The starting design is a nanobody (VHH) modelled against a LysM peptidoglycan-binding domain-containing protein from Nocardiaceae, with all three of its binding loops (CDRs) on the target. Every structure and outcome here is a computed prediction, and none has been checked by experiment.

Target sequence: MSKKYKVVSGDTLSGLANRFYGDGSLFMVIAIPNDILNPDFIRVGQVLLIPGLSQKYRVTVGDTLSSVAEQFYGDCSMDALIAAANHLSVNDDLSFGQVLRIPDL

Starting nanobody: QVQLVESGGGLVQAGGSLRLSCAASGIISSIYMMGWYRQAPGKERELVAGINRGGNRTYYADSVKGRFTISRDNAKNTVYLQMNSLKPEDTAVYYCAALSVDPPGTLYWGQGTQVTVSS

Residues are numbered sequentially along each chain, not by an antibody scheme. In CDR1, Ser29 hydrogen-bonds to target Asn91, and Tyr32 rests against target Ile32 and Ala80. In CDR2, Arg53 and Arg57 form salt bridges with target Asp79 and Asp35, respectively. CDR3 covers target Phe27, Met28 and Pro39, while the binder's Met33, Tyr37, Leu47, Leu99 and Leu107 gather around target Leu37. Each trial alters the incumbent, the best design so far, and is judged against it.

## Trial 1: positions 52 and 56

Changing asparagine 52 to serine and asparagine 56 to glycine is predicted to impair binding greatly. Asn52 only grazes target Ser77, but Asn56 hydrogen-bonds to target Asp75, and neither replacement keeps a steady contact. Binder Leu107 also leaves target Leu37. The lost hydrogen bond is a plausible cost, though the two changes cannot be separated.

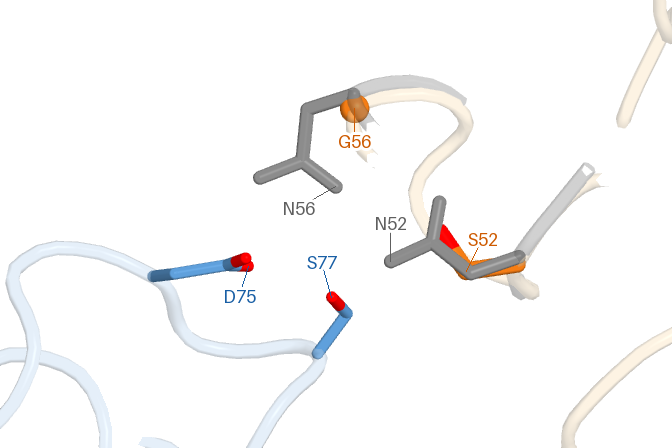
Asparagine 52 to serine and asparagine 56 to glycine, with old side chains gray, new ones orange, and target Asp75 and Ser77 blue. In every panel, a dashed line is a polar contact in that particular model; the description keeps to bonds found in a majority of the models.

## Trial 2: position 52

Asparagine 52 to histidine is predicted to impair binding. In place of a glancing contact with target Ser77, the histidine packs against target Asp35 and hydrogen-bonds to it. Binder Arg57 meanwhile loses its packing on that aspartate, which suggests that the two compete for one partner.

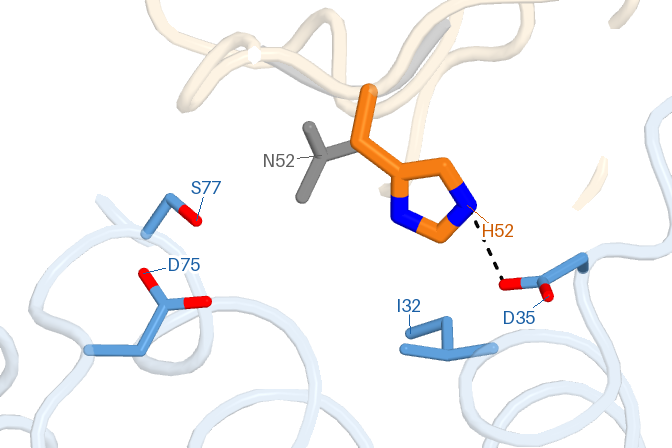
Asparagine 52 to histidine, near target Asp35 and Ser77.

## Trial 3: positions 34 and 99

Together, methionine 34 to phenylalanine and leucine 99 to phenylalanine are predicted to impair binding severely. In the incumbent, Met34 just reaches target Leu37, and Leu99 nestles among target Met28, Leu37 and Pro39. The variant cannot be placed reliably, so crowding by the larger rings is only a guess.

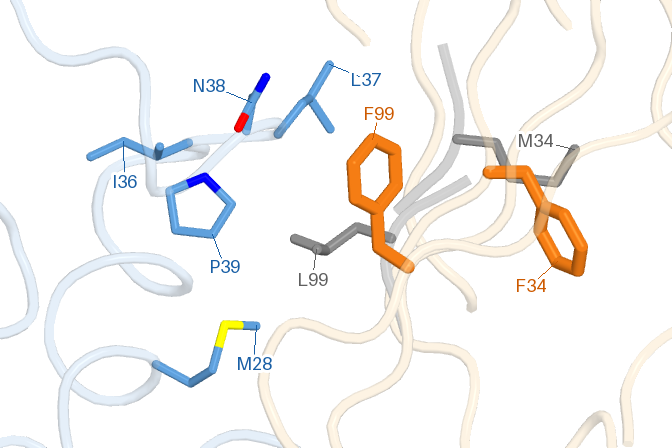
Methionine 34 and leucine 99 to phenylalanine, with target Met28, Leu37 and Pro39.

## Trial 4: positions 97 and 105

Alanine 97 to valine, with glycine 105 to valine, is predicted to improve binding, and both enter the incumbent. Marginal contacts become real packing: Val97 against target Leu37, and Val105 against target Phe27 and Met28. Binder Asp102 gains a hydrogen bond to the backbone of target Val90, although binder Tyr37, Leu99 and Val101 lose contact with target Leu37, Met28 and Ala80, respectively. Burying more hydrophobic surface probably outweighs those losses, but neither valine can be credited alone.

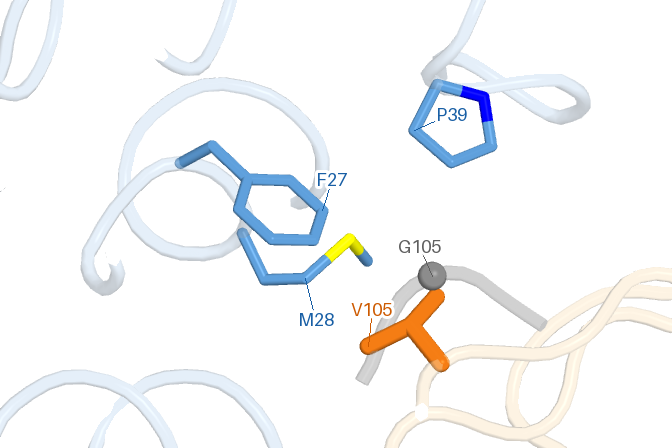
Glycine 105 to valine, beside target Phe27, Met28 and Pro39.

## Trial 5: position 57

Changing arginine 57 to histidine is predicted to impair binding. The arginine packs against target Asp35, forms a salt bridge with it, and hydrogen-bonds to the backbone of target Pro33. Histidine still packs and hydrogen-bonds at Asp35, but it is shorter and mostly neutral. The missing charge and reach likely explain the result.

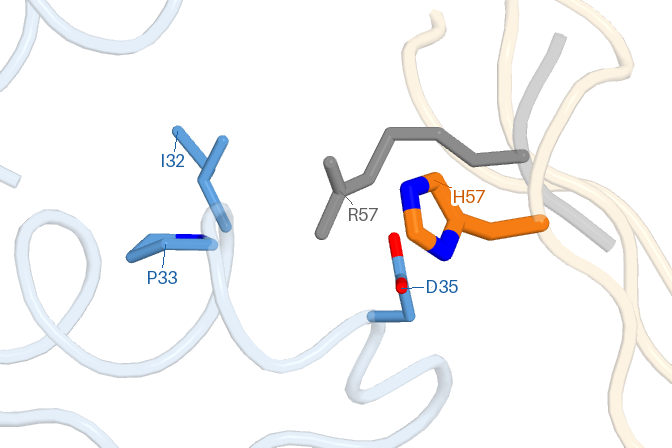
Arginine 57 to histidine, with target Pro33 and Asp35.

## Trial 6: positions 29 and 57

This trial combines serine 29 to aspartate with arginine 57 to leucine and is predicted to impair binding. Position 29 loses its hydrogen bond to target Asn91, and Leu57 touches target Asp35 without pairing with its charge. The pose shifts too, rearranging CDR1 contacts and parting binder Asn56 from target Asp75. The cost may be spread over these polar losses.

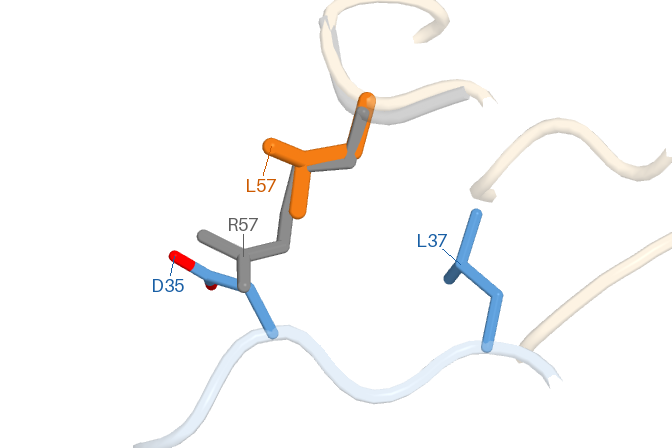
Arginine 57 to leucine near target Asp35 and Leu37, with the old binder overlaid on the new pose.

## Trial 7: positions 53 and 57

Arginine 53 to glutamate and arginine 57 to proline are jointly predicted to impair binding. Both salt bridges disappear. Glu53 puts a negative charge near target Asp79, where repulsion is likely, and Pro57 makes no lasting contact. Binder Thr58 now touches target Asp35, apparently too little to compensate.

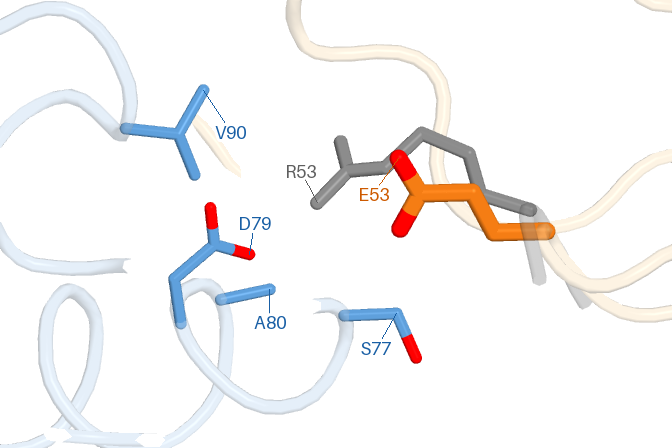
Arginine 53 to glutamate, beside target Ser77 and Asp79.

## Trial 8: positions 29 and 53

Pairing serine 29 to arginine with arginine 53 to isoleucine is predicted to impair binding. Arg29 merely skims target Val90 and Asn91, without the serine's hydrogen bond. Ile53 gives up both the salt bridge to target Asp79 and a hydrogen bond to the backbone of target Ser77, neither of which a hydrocarbon side chain can make. Either change could be responsible.

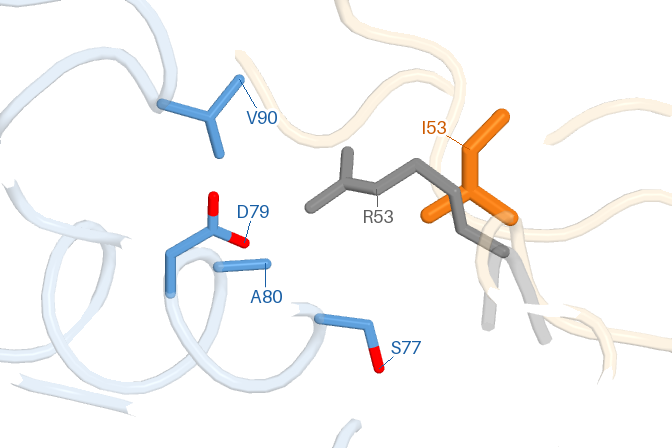
Arginine 53 to isoleucine, with target Ser77 and Asp79.

## Trial 9: position 53

On its own, arginine 53 to tryptophan is predicted to impair binding sharply. The links to target Ser77 and Asp79 vanish, and the ring finds no stable contact in return. This isolates position 53 and suggests that bulk cannot stand in for a flexible, positively charged side chain here.

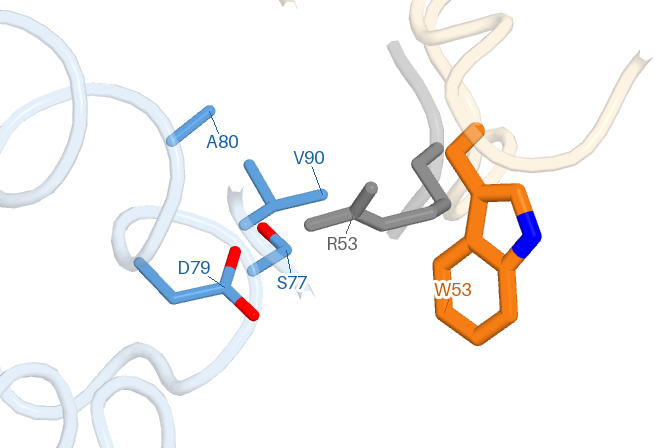
Arginine 53 to tryptophan, near target Ser77, Asp79 and Ala80.

## Trial 10: positions 105 and 107

Valine 105 to alanine, together with leucine 107 to glutamate, is predicted to impair binding greatly. In the incumbent, Val105 covers target Phe27 and Met28, and Leu107 lies against target Asn38. No trustworthy arrangement emerges for the variant. Trimming one hydrophobic side chain and charging another may undermine CDR3 packing, but there are no contacts to confirm it.

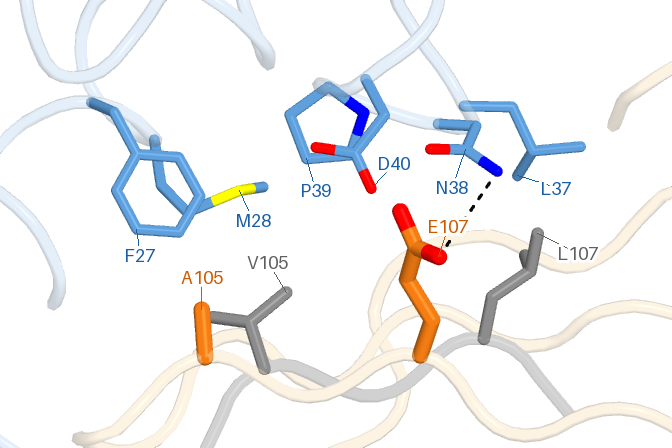
Valine 105 to alanine and leucine 107 to glutamate, with target Phe27, Met28 and Asn38.

## Trial 11: position 57

The single change of arginine 57 to threonine is predicted to impair binding severely. Threonine touches target Leu37 but abandons target Asp35 and Pro33. New packing elsewhere, on target Met28 and Leu88, comes as binder Leu99 loses target Leu37. As with histidine and leucine, the absent salt bridge is a likely cause.

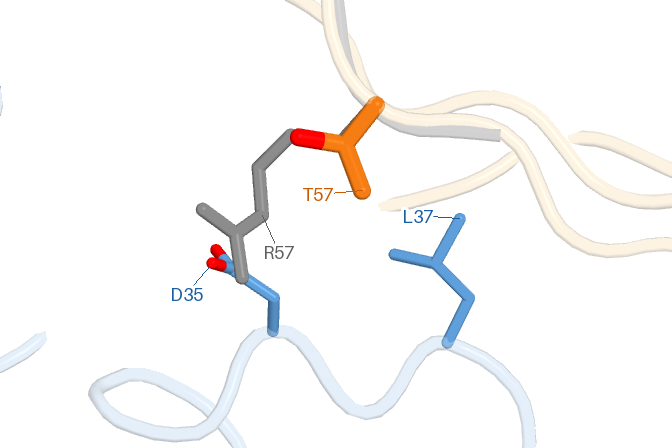
Arginine 57 to threonine near target Asp35 and Leu37, with the old binder overlaid on the new pose.

## Trial 12: position 32

Tyrosine 32 to phenylalanine is predicted to impair binding. Only a hydroxyl group is removed. The ring stays against target Ile32 but no longer reaches target Ala80, so it may fit less well while taking up nearly the same room.

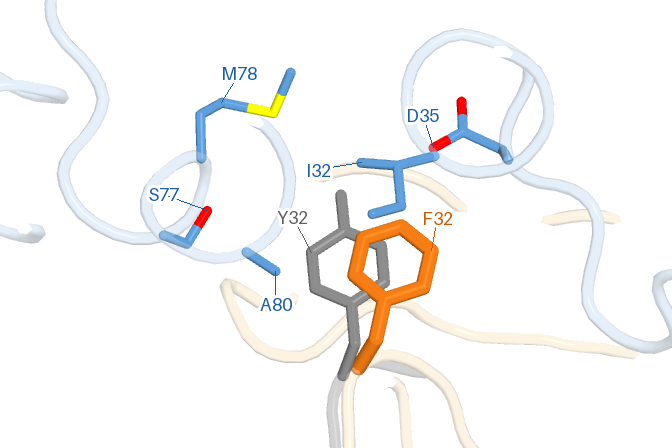
Tyrosine 32 to phenylalanine, with target Ile32 and Ala80.

## Trial 13: position 32 again

Changing tyrosine 32 to glycine is predicted to improve binding, and the variant becomes the incumbent. Glycine keeps none of the ring's packing on target Ile32 and Ala80. Instead, binder Met33, Arg53 and Leu99 gain packing on target Ile36, Ser77 and Met28, respectively. Losing Ala80 therefore cannot by itself explain the phenylalanine result. Perhaps removing the ring altogether, or freeing the backbone, lets other residues settle closer.

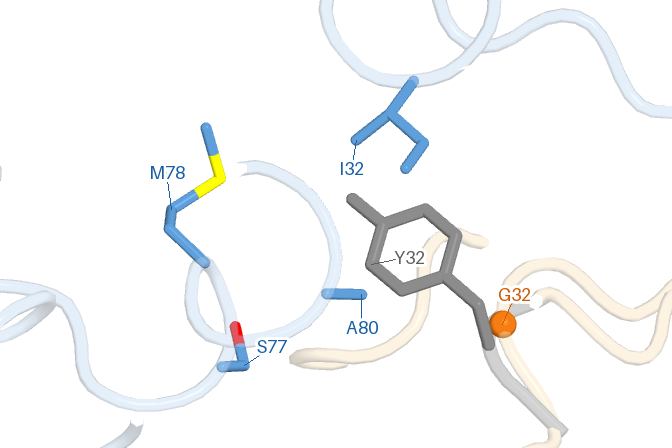
Tyrosine 32 to glycine, with target Ile32, Ser77 and Ala80.

## Trial 14: positions 35 and 99

Glycine 35 to serine plus leucine 99 to isoleucine is predicted to impair binding greatly. Binder Ser35 and Tyr37 gain packing on target Leu37, but Ile99 retains only target Pro39, losing Met28 and Leu37. Isoleucine branches closer to the backbone than leucine, so its shape may not span this patch, although the serine could also contribute.

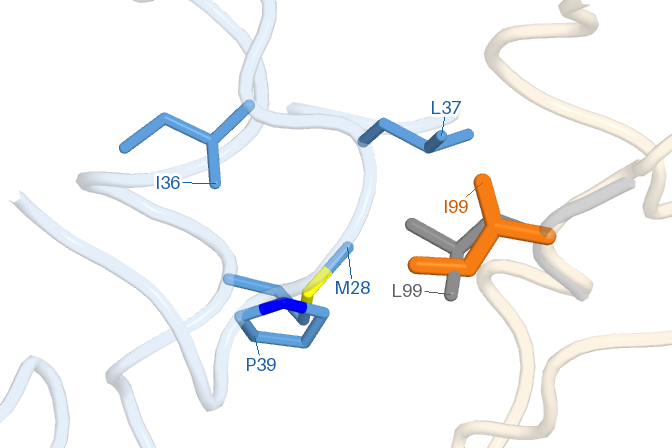
Leucine 99 to isoleucine, among target Met28, Leu37 and Pro39.

## Trial 15: positions 29 and 54

Made together, serine 29 to histidine and glycine 54 to histidine are predicted to impair binding sharply. His29 hydrogen-bonds to target Asn91 through its backbone, and His54 packs against target Ser77, which the glycine hardly reaches. However, binder Arg57 and Leu99 lose packing on target Asp35 and Met28, respectively. The added bulk may unsettle more valuable contacts.

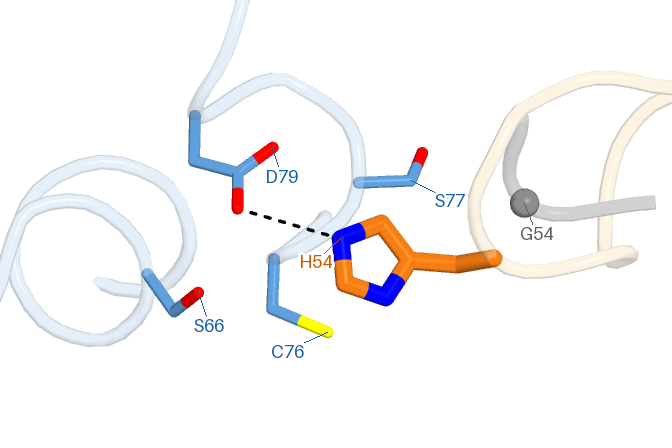
Glycine 54 to histidine, near target Ser77 and Asp79.

## Trial 16: position 105

Valine 105 to isoleucine is predicted to leave binding about the same, so the incumbent keeps valine. Both side chains lie against target Phe27 and Met28, while binder Val101 trades target Met28 for Val90. The site seems to tolerate an extra carbon without rewarding it.

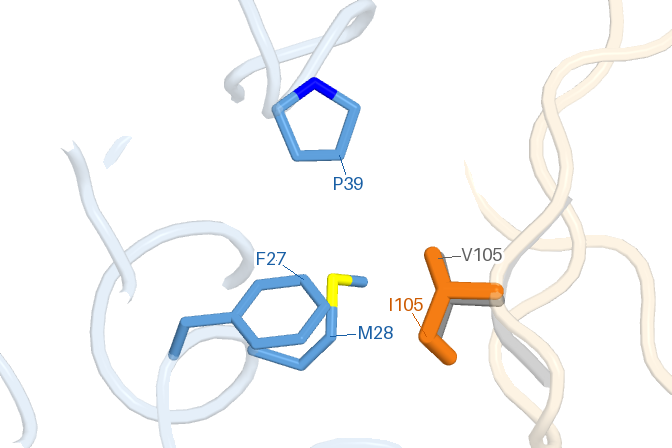
Valine 105 to isoleucine, beside target Phe27 and Met28.

## Trial 17: positions 53 and 57

Changing both arginine 53 and arginine 57 to tyrosine is predicted to impair binding severely. The incumbent's arginines pair with target Asp79 and Asp35, which neutral rings cannot do by charge. The variant has no dependable pose to inspect, but the result agrees with the single changes at both positions.

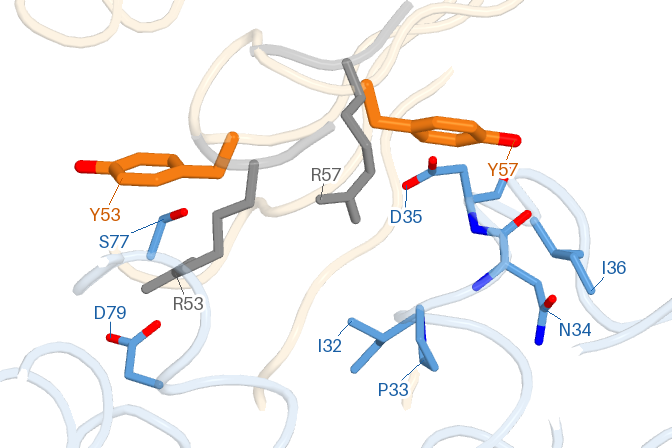
Arginines 53 and 57 to tyrosine near target Asp35 and Asp79, with the variant overlaid on the earlier design's pose.

## Trial 18: position 30

With serine 30 to glycine, predicted binding is essentially unchanged, and the incumbent stays. Either residue only brushes target Val90, which suggests that this side chain matters little. Binder Met33 loses packing on target Ile36, and binder Asp102 loses its hydrogen bond to target Ser89, at no evident cost.

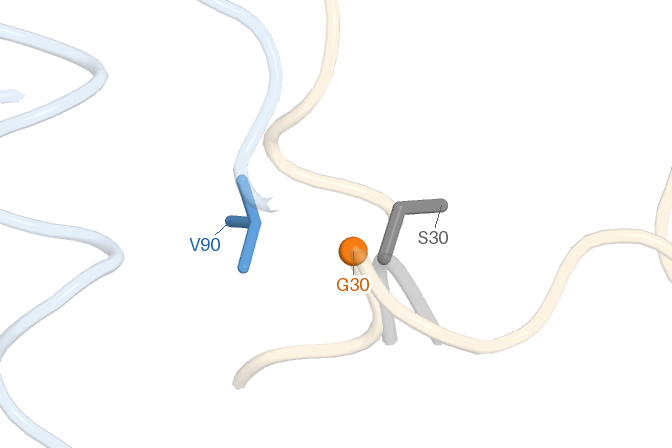
Serine 30 to glycine, near target Val90.

## The resulting design

The best design is the one from trial 13, carrying tyrosine 32 to glycine, alanine 97 to valine and glycine 105 to valine. Together these are predicted to improve binding greatly over the start, and the interface is modelled with confidence.

Final nanobody: QVQLVESGGGLVQAGGSLRLSCAASGIISSIGMMGWYRQAPGKERELVAGINRGGNRTYYADSVKGRFTISRDNAKNTVYLQMNSLKPEDTAVYYCVALSVDPPVTLYWGQGTQVTVSS

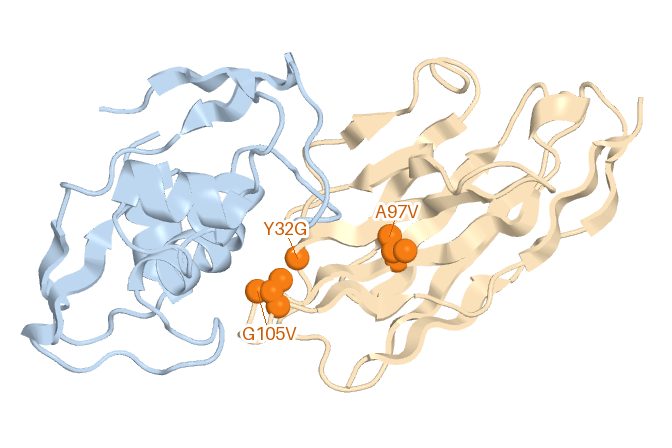
The whole final complex, with the target pale blue, the binder pale orange and side chains that differ from the start as orange spheres.

The predictions favor a binder that pairs with the target's aspartates and covers its hydrophobic patch. For the first task they favor arginine at binder positions 53 and 57, facing target Asp79 and Asp35. For the second they favor Met33, Val97, Leu99 and Leu107 around target Leu37, with valine or isoleucine at 105 against target Phe27 and Met28. Binder Ser29 and Asp102 add hydrogen bonds to the target loop from Ser89 to Asn91, though neither is changed in isolation. At binder position 32, glycine is preferred to either ring tried.

The predictions argue most clearly against replacing either arginine, and also against a histidine at 52 that shares Arg57's partner. Paired changes suggest, less firmly, keeping Asn56 and avoiding bulk at 54, a different shape at 99, or a smaller residue at 105 combined with a negative charge at 107.